The target is a minor capsid protein. The site is a mostly helical surface with both nonpolar and charged side chains, and the binder is an antibody Fv.

Target sequence: MTAINLAGGPQEFAEFKFGKRHRKLYFNDELNMKLADTRLSVGKHLHALDDQKKMTELDDKPVKEQRQFLNKLYKDLRGELSIFFDDQFGEGAGDDLYRLTNKSTERMAAAFFMVVKEYDELREQRDSYIDTYYKSRKATKKK

Starting design: VH: EVTLKESGPALVKPTQTLTLTCTFSGFSKDDYWPELGWIRQPPGKALEWLANIVSPLIKFYNPSLKNRLTISKDTSKNQVVLTMTNMDPVDTATYYCARVKISTVLVWGQGTMVTVSS VL: DIQMTQSPSSLSASVGDRVTITCLASEDISNRLAWYQQKPGKAPKLLIYAASTLQSGVPSRFSGSGSGTDYTLTISSLQPEDFATYYCQQRLTNSLTFGGGTKVEIK

Folding the sequences together gives this model.
């Protein structure tokens, strides 16, 4: 009889690349915390664009002030995204991604969402297996 | 209990721009970045994905229709808006609002029929 | 761009029959596949996600299998309420692609 390895099985990861950068990101407690922190900080910046009262007030200001608000918002958002990409893909990764996306903060945000989606997919598959197993057993017993 | 309700014109003339609105409610507390989208179905034909939106800056479009589509989200009104330019009779379809979770469409609206004719 | 080839396009079956519907993806989609049921005049309804996981409330006669590029929906014993059109759908990355649909008709 062979002992059951309680740490058994391959570690969950996904592979990502852009330009010359290529990384396996292992979905562990450390990455989960970094994803959560980045989701919150990015979310704050994205929700500023949905503040209808503030956007209406901005429309009444001089064009220069409107540009300054949007430039600051995009710069701050790019900064938060770069912190994540530099941490996970190496120094300068955020700047590289910005350049490779033709200087598009929006495409950097979409790239971050792709990482989030892969993390959530792997978690959902685990949770779904457990849920489906127990629901299947309950449904069978009810009959 | 996410609910989705589509609204917009039932009839559009060729070359005009279609604007569709989806009013949503009932997001789960677990939906940190809820993703919503649009899918259409011509009468008697297959489903075709159009666009998804997560946030004002995170959007995805069907590559074959990308130049004709714009999706936006107004969280204060709980609305997602799809704009489709240069409508043609082949665009006649039922248009569905969709709540997308990860890789699947979890919730579908009831759909709204849009006819494109002279 | 990932294409989904669904077969057959239609089939006729009797109540109690075992029905099998196939979806082929143009590349490996790593089980990012869902199955939907659609009745005439109604919106589609999610049956199966992640290739093989049954959505809550879906009868156990529905099952999904497959991996890589080849996926199958099986109805083990067809019931009167199962006569509908079925669609597969992939989302490996950001785009959603649906199969062409399979109409299941009463024989």
């Amino acid at each position: 009889m062979t002992a059951i390895n309680l740490a058994g099985g391959p570690q969950e990861f996904a592979e990502f690349k852009f330009g010359k950068r290529h990384r396996k990101l292992y979905f562990n407690d450390e990455l989960n915390m970094k994803l959560a922190d980045t989701r919150l900080s990015v979310g704050k910046h994205l929700h500023a664009l949905d503040d209808q009262k503030k956007m209406t007030e901005l429309d009444d200001k001089p064009v220069k002030e409107q540009r300054q608000f949007l430039n600051k918002l995009y710069k701050d958002l790019r900064g938060e995204l770069s912190i994540f990409f530099d941490d996970q893909f190496g120094e300068g990764a955020g700047d590289d991604l910005y350049r490779l996306t033709n200087k598009s903060t929006e495409r950097m945000a979409a790239a971050f969402f792709m990482v989030v989606k892969e993390y959530d997919e792997l978690r959902e598959q685990r949770d779904s297996y457990i849920d489906t197993y127990y629901k299947s057993r309950k449904a069978t017993k009810k009959k | 209990e996410v609910t989705l309700k589509e609204s917009g014109p039932a009839l559009v003339k060729p070359t005009q721009t279609l604007t569709l609105t989806c009013t949503f409610s009932g997001f789960s507390k677990d939906d940190y970045w809820p993703e919503l989208g649009w899918i259409r179905q011509p009468p008697g034909k297959a489903l075709e994905w159009l666009a998804n939106i997560v946030s004002p800056l995170i959007k995805f479009y069907n590559p074959s229709l990308k130049n004709r589509l714009t999706i936006s989200k107004d969280t204060s009104k709980n609305q997602v808006v799809l704009t489709m330019t240069n409508m043609d009779p082949v665009d006649t379809a039922t248009y569905y609002c969709a709540r997308v979770k990860i890789s699947t469409v979890l919730v579908w609206g009831q759909g709204t029929m849009v006819t494109v004719s002279s | 761009d990932i294409q989904m080839t669904q077969s057959p396009s239609s089939l006729s079956a009797s109540v109690g029959d075992r029905v099998t519907i196939t979806c082929l993806a143009s590349e490996d989609i790593s089980n990012r596949l869902a199955w939907y049921q659609q009745k005439p005049g109604k919106a589609p309804k999610l049956l199966i996600y992640a290739a093989s996981t049954l959505q809550s409330g879906v009868p156990s006669r529905f099952s999904g299998s497959g991996s890589g590029t080849d996926y199958t929906l099986t109805i083990s014993s067809l019931q009167p309420e199962d006569f509908a059109t079925y669609y597969c759908q992939q989302r490996l990355t950001n785009s959603l692609t649906f199969g062409g649909g399979t109409k299941v008709e009463i024989k």

Binder residues carry the prefix H: for the heavy chain or L: for the light chain, and residues without a prefix belong to the target. Numbering runs sequentially along each chain and follows no antibody scheme. All structures and binding outcomes here come from computation, not from experiment. Each variant is made from, and compared with, the best design so far, called the template.

## Variant 1: L:R32N

The mutation L:R32N, in CDR-L1 of the starting design, makes predicted binding much weaker. In the template, L:Arg32 forms a salt bridge with Glu118 and rests against Glu121. Asparagine is shorter and uncharged, so it probably cannot replace arginine beside these acidic residues. The variant cannot be placed reliably on the target, leaving its new contacts unknown.

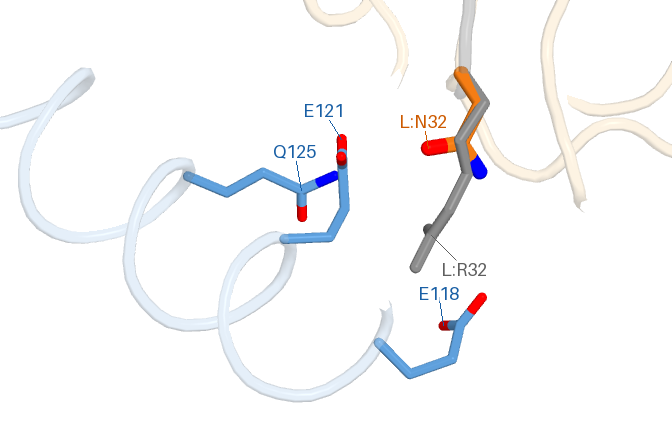
L:R32N is overlaid on the template's pose near Glu118, Glu121 and Gln125, with the old side chain in gray, the new one in orange and target residues in blue. Each close-up shows one of several predicted models, with close polar atoms joined by dashes; the description keeps to bonds found in a majority of the models.

## Variant 2: H:F60Y/L:L92I

Combining H:F60Y in CDR-H2 with L:L92I in CDR-L3 is expected to hurt greatly. H:Phe60 lies against Ala110 and Phe113, while L:Leu92 hydrogen-bonds to Lys117 through its backbone. Tyrosine brings a hydroxyl to a nonpolar contact, and isoleucine moves a branch closer to the main chain. No dependable complex emerges, and this pair alone cannot show which mutation is responsible.

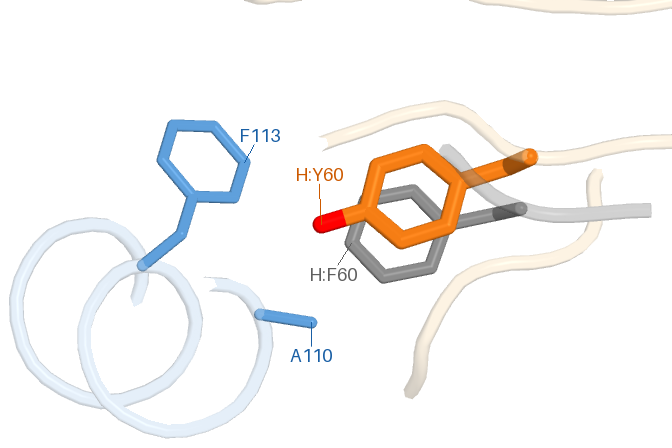
H:F60Y is shown beside Ala110 and Phe113.

## Variant 3: H:S103D

In CDR-H3, H:S103D is computed to be strongly unfavorable. The template's H:Ser103 forms a hydrogen bond with Glu121. A charged aspartate side chain cannot donate such a bond and would bring like charges together. That is a plausible cause, although the variant's placement is too uncertain to confirm it.

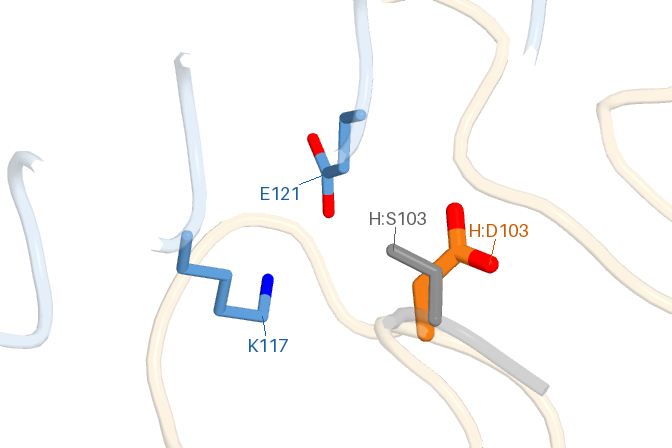
H:S103D appears with Lys117 and Glu121.

## Variant 4: H:S103R

With H:S103R at the same position, predicted binding is weaker, though the loss is smaller than with aspartate. Arginine might seem a natural partner for Glu121, but it is far longer than the serine that bonds there. Without a trustworthy structure, we can only infer that size and geometry matter here as well as charge.

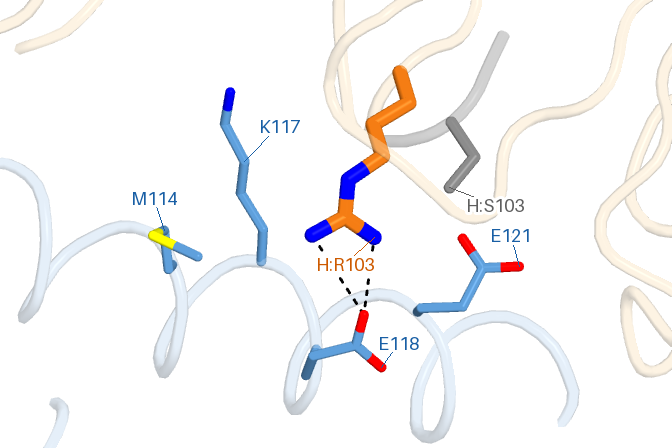
H:S103R is drawn among Met114, Lys117, Glu118 and Glu121.

## Variant 5: H:F60Y

On its own, H:F60Y is expected to hurt severely. The only addition is a hydroxyl on the ring that meets Ala110 and Phe113. The new contacts are unresolved, but crowding or the cost of burying a polar group could explain the loss. This mutation is enough to account for variant 2, and the effect of L:L92I remains unknown.

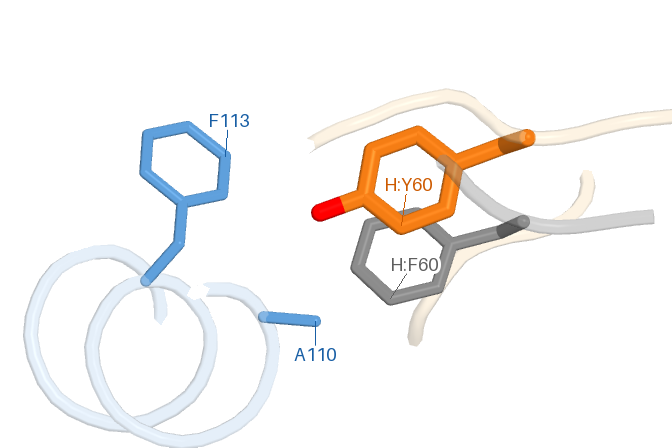
The single mutation H:F60Y is shown with Ala110 and Phe113.

## Variant 6: H:W33V/L:R32N

Predicted binding is far weaker when H:W33V in CDR-H1 accompanies L:R32N. H:Trp33 touches Val42, Leu46, Phe112 and Phe113, a surface that the smaller valine would probably cover less fully. However, L:R32N removes the arginine that pairs with Glu118 and is already very unfavorable alone. The variant yields no reliable arrangement and says little about H:33 itself. The starting design remains the template.

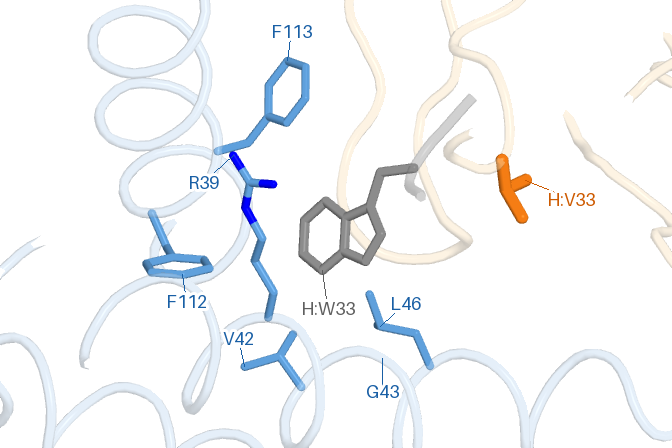
H:W33V is overlaid on the template's pose, with Arg39, Val42, Gly43, Leu46, Phe112 and Phe113.

## Variant 7: H:P56F

The CDR-H2 mutation H:P56F is expected to help. H:Pro56 sits against Leu49 and Asp50. Phenylalanine keeps the Leu49 contact, and its backbone now hydrogen-bonds to Asp50. Proline lacks an amide hydrogen and restricts the main chain, so removing it may be what permits this bond.

The nearby framework also engages. H:Thr75 forms a main-chain hydrogen bond with the backbone of Asp50, and H:Asp74 bonds to the backbone of Gln52, although it also approaches the like-charged Asp51. This variant becomes the template.

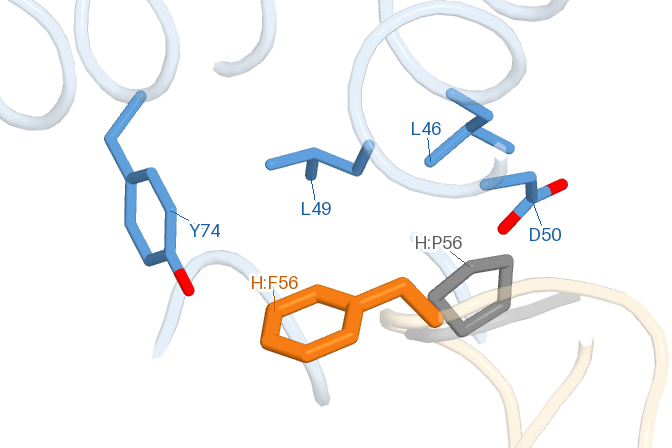
H:P56F is seen with Leu46, Leu49, Asp50 and Tyr74.

## Variant 8: H:F56K

Changing the same residue by H:F56K makes predicted binding stronger. Lysine retains the backbone bond to Asp50 but gives up the contact with Leu49, so an aromatic ring appears unnecessary. Its positive charge may suit the neighborhood of Asp50 and Asp51, though no salt bridge is modelled.

Elsewhere, H:Trp33 meets Arg39, the backbone of H:Lys73 bonds to Gln52, and H:Thr75 bonds to the backbone of Asp51, while H:Glu35 draws away from Phe113. H:Lys56 is carried forward.

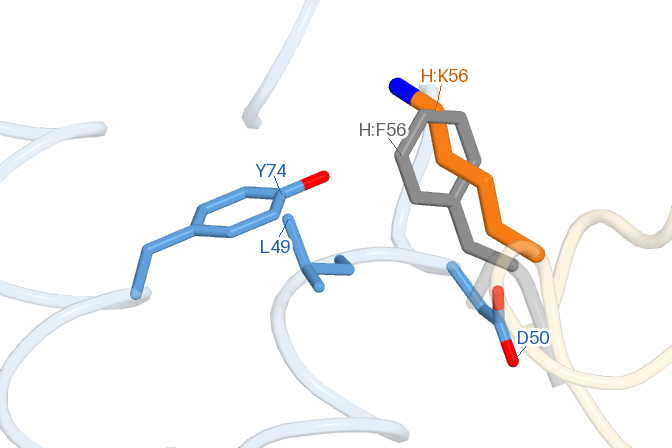
H:F56K is shown near Leu49, Asp50 and Tyr74.

## Variant 9: H:E35K/L:Y49R

Together, H:E35K in CDR-H1 and L:Y49R in the light framework are computed to be unfavorable. Locally, both look attractive. H:Lys35 lies against Phe113, which the glutamate only grazes, and L:Arg49 adds a salt bridge to the contact that tyrosine makes with Glu124. L:Arg91 also gains salt bridges to Glu121 and Glu124 and a backbone bond to Lys117.

In exchange, H:Ser103 loses its hydrogen bonds to Lys117 and Glu121, and H:Trp33 leaves Val42. The new ion pairs may not repay these losses, but neither mutation can be blamed separately. The template is unchanged.

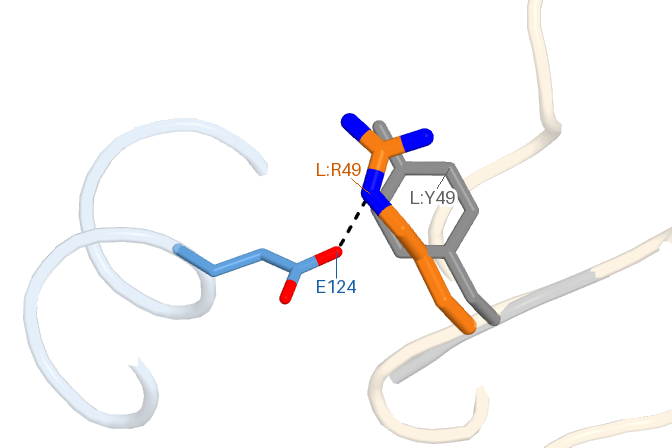
L:Y49R is drawn next to Glu124.

## Variant 10: H:S103D

On the template containing H:Lys56, H:S103D gives weaker predicted binding. This time the contacts can be examined. Serine hydrogen-bonds to both Lys117 and Glu121, whereas aspartate forms a salt bridge with Lys117 but sits close to the negative Glu121. Repulsion probably outweighs the new attraction, in keeping with variant 3.

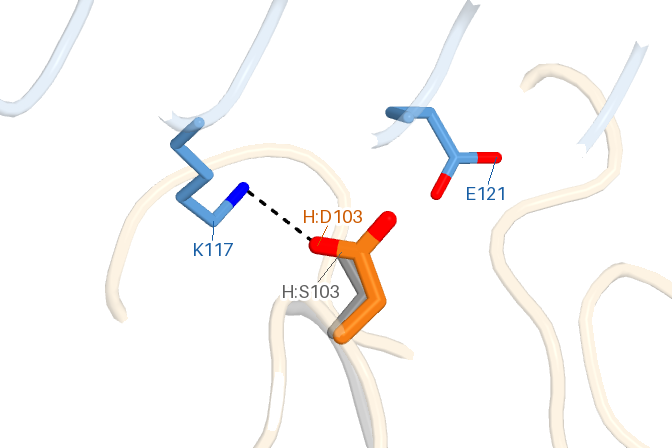
H:S103D is shown alongside Lys117 and Glu121.

## Variant 11: L:T93W

In CDR-L3, L:T93W leaves predicted binding about the same. Threonine and tryptophan both bond to Lys117 through the backbone, which may explain why so different a side chain is tolerated. A close approach between the positive L:Arg91 and Lys117 disappears without evident benefit. The template keeps threonine.

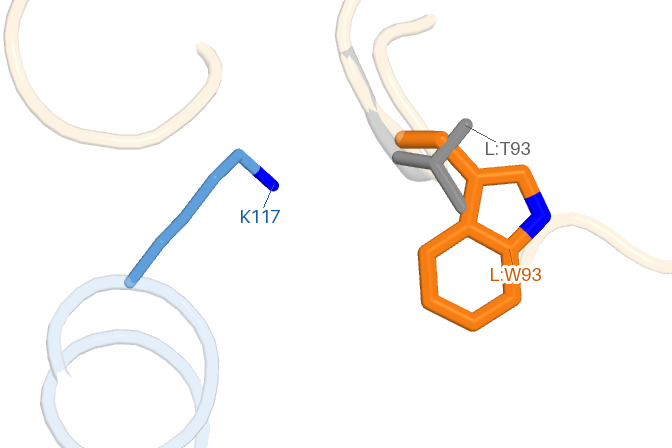
L:T93W appears beside Lys117.

## Variant 12: H:I102G/H:S103N

The adjacent CDR-H3 mutations H:I102G/H:S103N are computed to be favorable. H:Ile102 lies against Asp120, Glu121 and Glu124, while glycine only brushes the target. H:Asn103 keeps serine's bonds to Lys117 and Glu121 and adds a bond to Glu118. It also nestles against Glu121 and bonds to it through the backbone. A neutral amide can both donate and accept hydrogen bonds, which plausibly suits these mixed charges. Glycine may let the loop adjust, but the two effects are not separated.

H:Lys101 gains a salt bridge with Glu124, H:Glu35 returns to Phe113, and H:Lys56 reaches Leu49. Contacts of H:Tyr32 with Gly43, H:Trp33 with Val42 and H:Lys73 with Gln52 are lost. Both mutations enter the template.

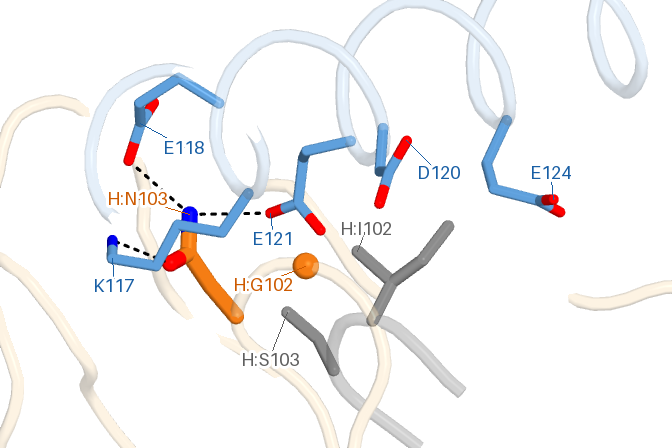
H:I102G/H:S103N is shown with Lys117, Glu118, Asp120, Glu121 and Glu124.

## Variant 13: L:T53N/L:T93Q

Pairing L:T53N in CDR-L2 with L:T93Q in CDR-L3 is expected to make little difference. L:Asn53 touches Gln125 as threonine does, and L:Gln93 preserves the backbone bond to Lys117 while losing contact with Met114. H:Trp33 regains Val42, but the salt bridge from H:Lys101 to Glu124 and a bond from H:Asn103 to Glu121 disappear. These changes may offset one another or simply be minor. Neither mutation is kept.

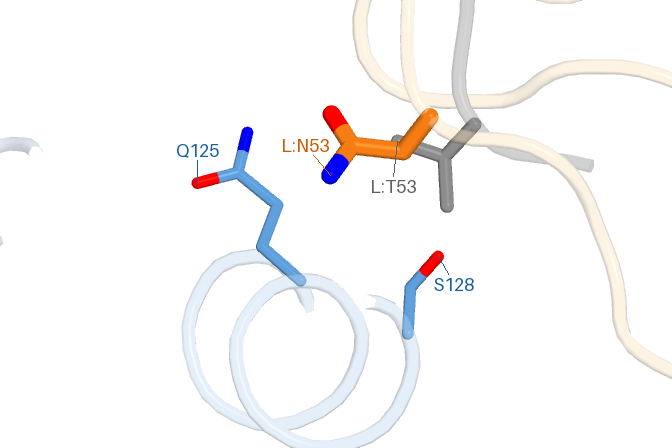
L:T53N is drawn with Gln125 and Ser128.

## Variant 14: H:W33E

The CDR-H1 mutation H:W33E is computed to be roughly neutral. H:Trp33 bonds to the backbone of Arg39 and lies against Arg39, Gly43, Leu46, Phe112 and Phe113. Glutamate keeps only Gly43 and Leu46 and comes near the negative Asp50. In addition, H:Asp74 approaches Asp51, H:Asn103 loses a bond to Glu121, and L:Arg91 no longer rests on Lys117. The contacts suggest a loss and do not explain the outcome. The template retains tryptophan.

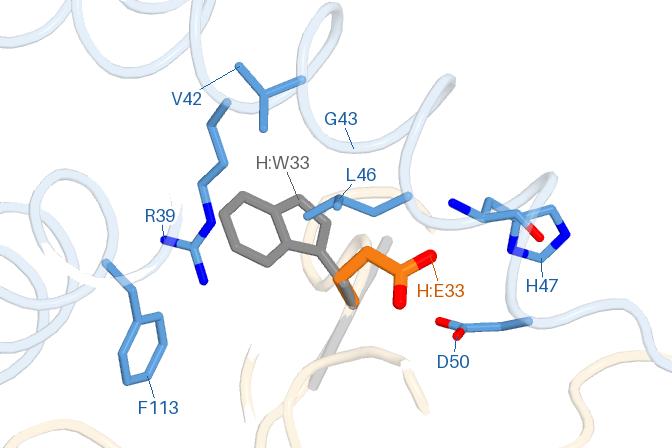
H:W33E is shown among Arg39, Val42, Gly43, Leu46, His47, Asp50 and Phe113.

## What the predictions favor

The best design is variant 12, which differs from the start by H:P56K/H:I102G/H:S103N. Its predicted binding is much stronger than that of the starting design, and its interface is modelled with confidence.

Final design: VH: EVTLKESGPALVKPTQTLTLTCTFSGFSKDDYWPELGWIRQPPGKALEWLANIVSKLIKFYNPSLKNRLTISKDTSKNQVVLTMTNMDPVDTATYYCARVKGNTVLVWGQGTMVTVSS VL: DIQMTQSPSSLSASVGDRVTITCLASEDISNRLAWYQQKPGKAPKLLIYAASTLQSGVPSRFSGSGSGTDYTLTISSLQPEDFATYYCQQRLTNSLTFGGGTKVEIK

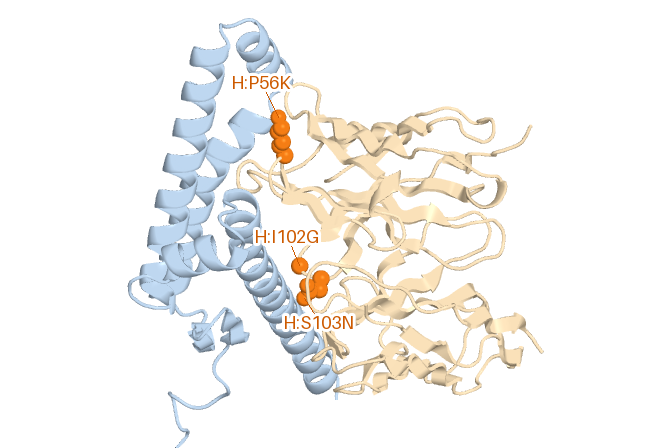
The whole final complex shows the target in pale blue and the binder in pale orange, with side chains that differ from the start as orange spheres.

On the nonpolar part of the site, CDR-H2 supplies much of the modelled contact, with H:Val54, H:Leu57, H:Ile58 and H:Phe60 covering Leu46, Leu49, Ala109, Ala110 and Phe113. Of these binder positions only H:60 is varied, and the predictions strongly favor phenylalanine over tyrosine. At H:56 they favor a backbone able to bond to Asp50, with lysine ahead of phenylalanine and proline last.

On the charged part, the predictions favor arginine at L:32 opposite Glu118 and a compact, neutral hydrogen-bonding residue at H:103 beside Lys117 and Glu121. The best combination tried there is H:Asn103 with H:Gly102. They disfavor asparagine at L:32, aspartate or arginine at H:103, and the pair H:E35K/L:Y49R despite its added salt bridges. L:53 and L:93 tolerate the replacements tried, and H:33 accepts glutamate, so a residue with extensive contacts is not necessarily essential to predicted binding.